The target is ubiquitin-related modifier 1 homolog from Caenorhabditis elegans: MSTIPVTIDFSGGAEFLVKAKAQKVQIPADSTLRDVLKFVRDNLVTDVHRINMLLNDDASEVAHGVITLINDTDTGLLLEYDTVIEAGDTITFVSTLHGG

The starting design is a 93-residue minibinder: SERYSREVRDAVRKILSSASRFLQALREGDREYANIYLFVLKKSARDNAEKFAGEEPEVARLLSDFLRVLENFSEDSVGEVEDFIRELEEILQ

The predicted pose of the binder on its target:
């Protein structure tokens, strides 16, 4: 199975839920955004007790209060979770976690 | 004619999309998503103002002015945001 390089980035407070704010990773070619959510659940989240601040229970969707961008484009303008990821893409998870 | 590069126009389209979502969240009273889109919009305006400062200083100045409005945003600022949207739409003409 071939893989492609992508960058997975976390912003707006989402970076506190993961190992590092921005990570260059290899994912299978032809992965969708939904596959990236599962990759994030399985490989990047450090606090399993707060995982639902980022993803729903089966990592099929982001949690309420989270949006995704692909190359700074809101995925709602694309095919949402069915959007196919391409080599060199940056996928950004944005949440405004409140400090209080 | 093509006054602006594809790179400038693509950046402006993304900014306009985020601005539209921001204003929609405000109209719906959805403070959580309004805050998220405001964050995205501020970051996009800042990053592109820096990116275009050398080659497209007029665009960079417009985005810097927009960023200042966004950084000081209040409900009274909606009209200013709408004014900047119209200016950005002119870039796409």
């Amino acid at each position: 199975m071939s893989t492609i390089p992508v960058t997975i980035d976390f912003s707006g407070g989402a970076e506190f839920l993961v190992k590092a704010k921005a990570q260059k990773v290899q994912i299978p070619a032809d992965s969708t955004l939904r596959d990236v959510l599962k990759f994030v659940r399985d490989n990047l989240v450090t606090d399993v007790h707060r995982i639902n601040m980022l993803l729903n229970d089966d990592a099929s969707e982001v949690a309420h209060g989270v949006i995704t961008l692909i190359n700074d484009t809101d995925t709602g303008l694309l095919l949402e979770y069915d959007t196919v990821i391409e080599a060199g893409d940056t996928i950004t998870f944005v949440s405004t976690l409140h400090g209080g | 004619s093509e006054r602006y590069s594809r790179e400038v126009r693509d950046a402006v389209r993304k900014i306009l999309s985020s601005a539209s979502r921001f204003l929609q969240a405000l109209r719906e009273g959805d403070r959580e998503y309004a805050n998220i889109y405001l964050f995205v919009l501020k970051k996009s305006a800042r990053d592109n103002a820096e990116k275009f400062a050398g080659e497209e200083p007029e665009v960079a100045r417009l985005l810097s002015d927009f960023l200042r409005v966004l950084e000081n945003f209040s409900e009274d600022s909606v009209g200013e945001v709408e004014d900047f949207i119209r200016e950005l739409e002119e870039i796409l003409q």

The site centers on target strand residues I67, V94 and S11, bordered by loops carrying H64, G65, D72, D74 and T96. The binder's second helix lies across the strands, while its first helix reaches the two aspartates. All structures and effects here come from comparing computer predictions of the interface, not from measurements. Each variant is built on the best design so far, called the template.

The first substitution is Y37R, on helix 2, where the binder's tyrosine rests against target I67 and hydrogen-bonds to D74. The variant ranks far worse, and the model cannot place it with confidence. Arginine could in principle pair with the aspartate, so the likely problem is losing the aromatic ring over the hydrophobic isoleucine.

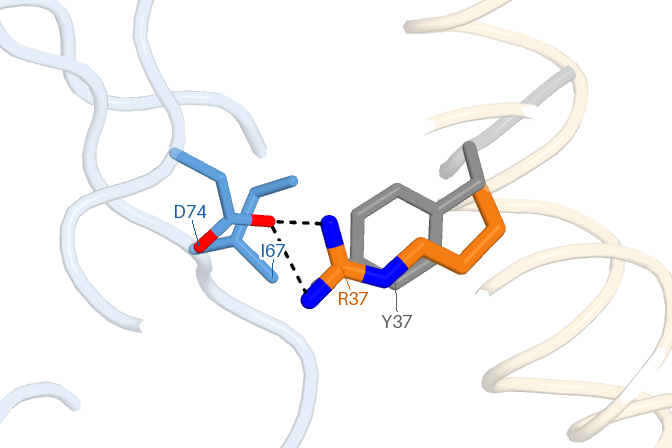
Y37R is shown with target I67 and D74, with the old side chain in gray, the new one in orange and target residues in blue. The close-ups each come from a single predicted structure, whose polar contacts are dashed; the text counts only contacts that most of the models share.

N35H changes a helix 2 asparagine that only grazes target T96 and H98. Predicted binding is about the same, and the template stays. The histidine just brushes T96, suggesting that this rim position contributes little.

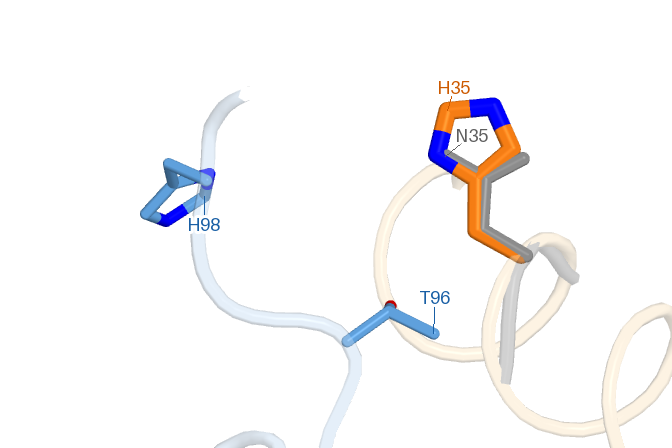
N35H is shown beside target T96 and H98.

Y33Q replaces a helix 2 tyrosine that lies against target H64, G65 and I67 and hydrogen-bonds to the G65 backbone. This variant underperforms in silico. Glutamine makes a hydrogen bond to the target's H64 backbone but loses the ring's packing, which a single polar contact apparently cannot replace.

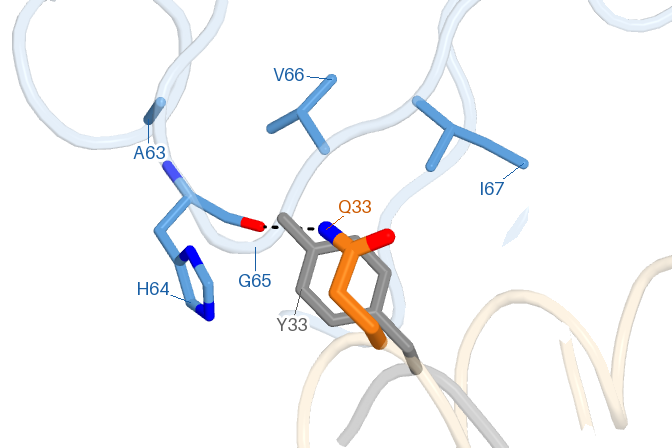
Y33Q appears with target residues A63 through I67.

K14N, Y33N and F39S come together. On helix 1, K14 touches target D72 and hydrogen-bonds to the N71 backbone. On helix 2, Y33 covers target H64, G65 and I67, and F39 covers target S11, G12 and V94. The result is a far poorer predicted binder, with no reliable pose. Removing two aromatic rings probably strips away much of the buried surface, though no one substitution can be blamed.

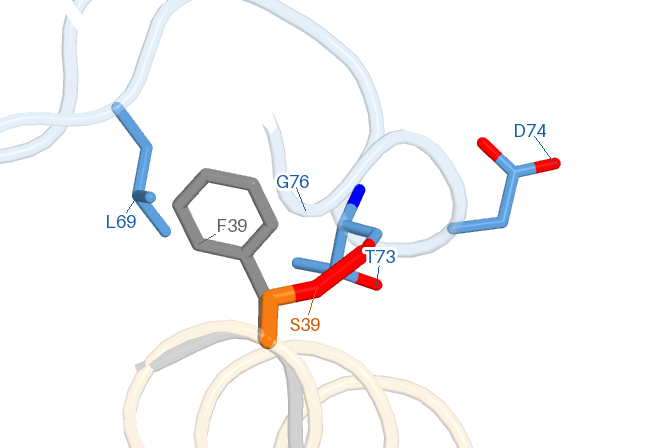
F39S is shown with target L69, T73, D74 and G76, with the template overlaid on the variant's pose.

Next are S17Q, N35D and K43R. Binder S17, on helix 1, lightly touches target L77, N35 skims target T96 and H98, and K43, on helix 2, has no steady partner. The ranking hardly moves, so none is kept. Q17 packs against target L77, and R43 forms a salt bridge with target D9 and a hydrogen bond with S11. Binder R21 and I36 lose some packing, which may offset those gains.

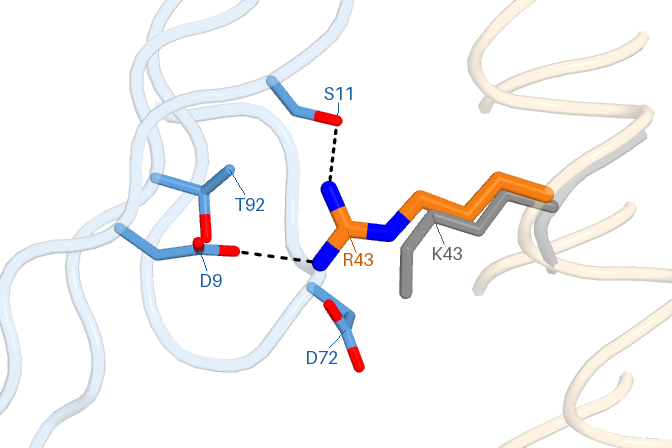
K43R is shown with target D9, S11, D72 and T92.

E32D shortens a helix 2 glutamate that hydrogen-bonds to target H64 and touches G65. The substitution is expected to enhance affinity, and the variant becomes the template. Aspartate keeps the hydrogen bond and packs against target L97 in place of G65, while binder F39 gains contact with target T96. A shorter, less flexible acid may fit between these loops more comfortably.

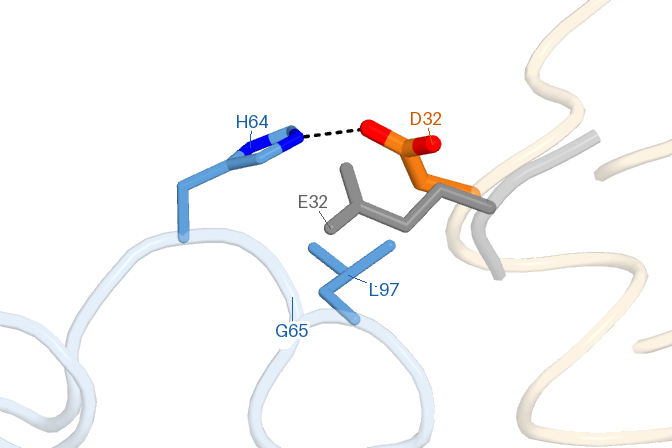
E32D appears with target H64, G65 and L97.

D32L, Y33M and Y37V alter the aspartate beside target H64 and L97, along with both tyrosines over target I67. By the model, this variant is far less likely to bind, and its placement is uncertain. All three new side chains are hydrophobic, but they lack the rings and polar groups of the old ones. Hydrophobicity alone seems insufficient, although the individual effects cannot be separated.

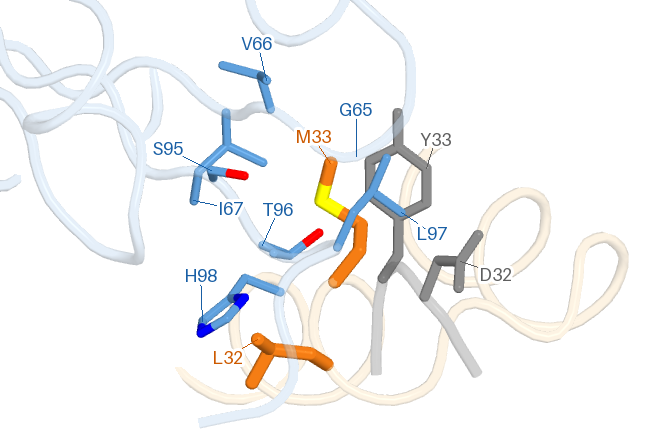
Y33M and D32L are shown with target G65 through I67 and S95 through H98.

N35D, now on its own, puts a charge where the binder's asparagine grazes target T96. The variant performs on a par with the template in silico and is not kept. Aspartate makes the same glancing contact, again suggesting a tolerant position.

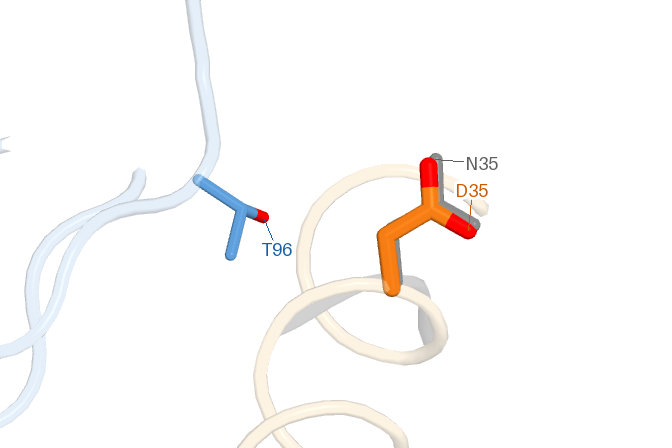
N35D is shown beside target T96.

Another variant combines R21L, I36Q and Y37I. R21, on helix 1, forms a salt bridge with target D74. I36, on helix 2, sits against target G65, I67 and T96, and Y37 spans target I67 and D74. The combination underperforms badly in silico and yields no trustworthy pose. Plausibly, it costs too much to remove both polar partners of target D74 while putting an amide on the hydrophobic patch.

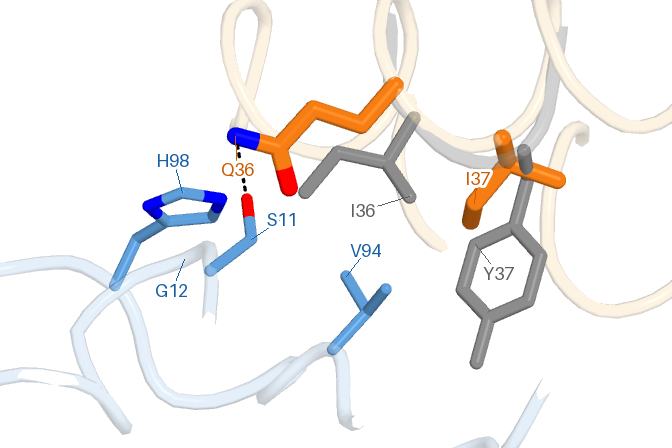
I36Q and Y37I are shown with target S11, G12, V94 and H98, with the template overlaid on the variant's pose.

K14L, S17R and F39L involve both contacting helices. In the template, K14 meets target N71, D72 and T73, S17 touches target L77, and F39 covers target S11, G12, V94 and T96. The set is expected to reduce affinity sharply. The model finds no convincing arrangement, so new contacts offer no explanation. Losing the lysine by the acidic loop, crowding position 17 or removing the ring could each contribute.

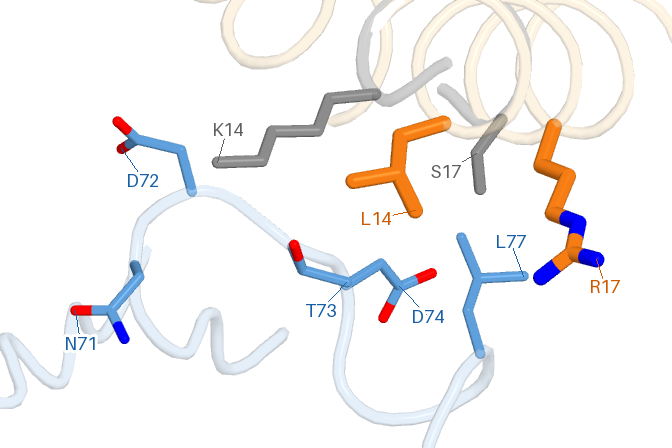
K14L and S17R appear with target N71 through D74 and L77.

R6Y, I36A and L62I follow. Binder R6 on helix 1 and L62 on helix 3 have no steady target contact, whereas I36 presses on target G65, I67 and T96. This variant outperforms the template in silico, and all three substitutions carry forward. A36 touches only target I67, and Y6 and I62 stay off the interface. Binder D30 takes over the hydrogen bond to target H64 from D32, and binder Y33 loses its backbone hydrogen bond. Alanine may let the helix settle differently, but the other two changes could also act through the binder's fold.

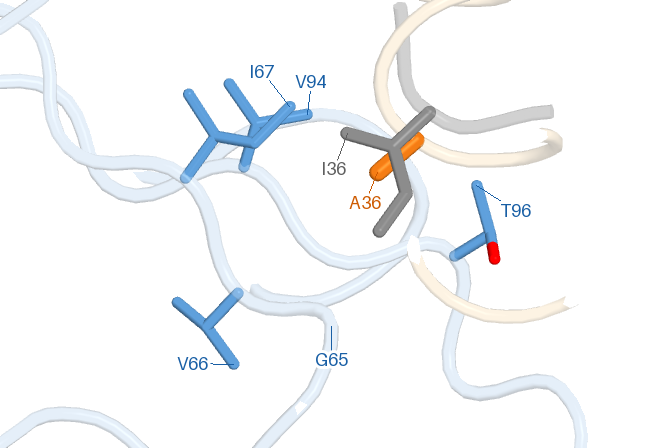
I36A is shown with target G65, V66, I67, V94 and T96.

D32H replaces an aspartate that now rests against target H64 and H98. The variant ranks worse. Histidine still touches target H64 and exchanges H98 for L97, so the contacts alone say little. A small acid may simply suit a spot between two histidines better than a third histidine does.

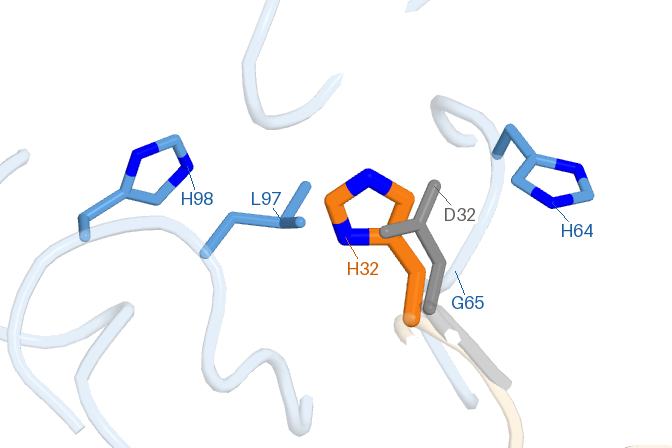
D32H appears with target H64, G65, L97 and H98.

K14S, S17V and N35S change the lysine against target D72 and T73, the serine against target L77 and the asparagine against target T96. The model finds the variant about as likely to bind, and the template is unchanged. S14 hydrogen-bonds to the target's D72 backbone, V17 packs against target D74 and L77, and S35 hydrogen-bonds to target T96. These gains may be balanced by losses at the binder's tyrosines: Y33 leaves target I67, and Y37 loses its hydrogen bond to target D74.

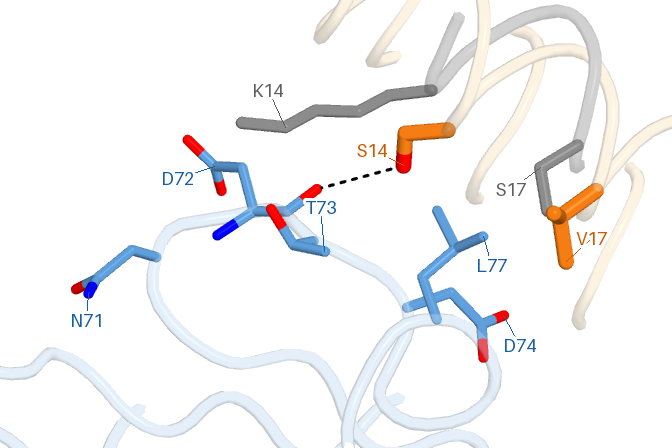
K14S and S17V are shown with target N71 through D74 and L77.

S44L enlarges a helix 2 serine that has no consistent contact with the target. The variant is a better predicted binder and becomes the template. Leucine packs against target D72, and binder V40 gains contact with target L69, although K14 loses its hydrogen bond to target T73. The likely benefit is a longer packed surface, perhaps helped by leucine's preference for helices.

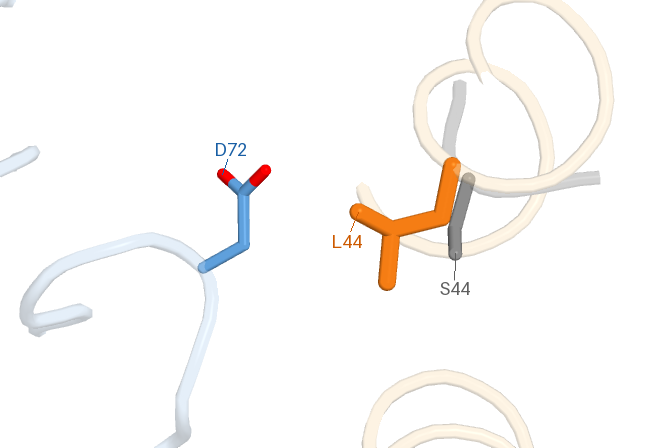
S44L is shown beside target D72.

The best design carries R6Y, E32D, I36A, S44L and L62I, ranks far better than the start, and has a confidently predicted interface: SERYSYEVRDAVRKILSSASRFLQALREGDRDYANAYLFVLKKLARDNAEKFAGEEPEVARILSDFLRVLENFSEDSVGEVEDFIRELEEILQ

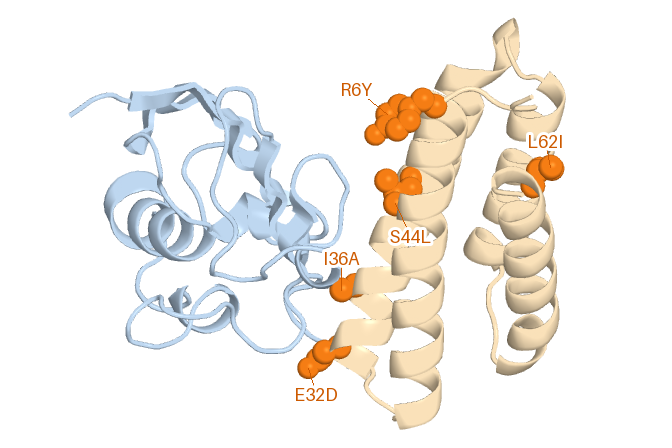
The final complex shows the target in pale blue and the binder in pale orange, with side chains that differ from the start as orange spheres.

The predictions favor a binder helix that lays aromatic rings across this target's strands: Y33 and Y37 over target I67, and F39 over target S11, G12 and V94. Single substitutions support both tyrosines, whose rings seem to matter more than their hydrogen bonds, while the case for F39 rests on combined changes. Alanine fits at binder position 36, V40 covers target L69 and V94, and leucine at 44 extends the packing.

Around that core, the model prefers a short acid at binder position 32, near target H64, and the best design retains R21 opposite target D74. Binder positions 14, 17 and 35 accept some substitutions, but extra contacts there bring no predicted gain. The changes to avoid are swapping the central aromatics for polar or aliphatic side chains, putting histidine at 32, and removing several core contacts at once.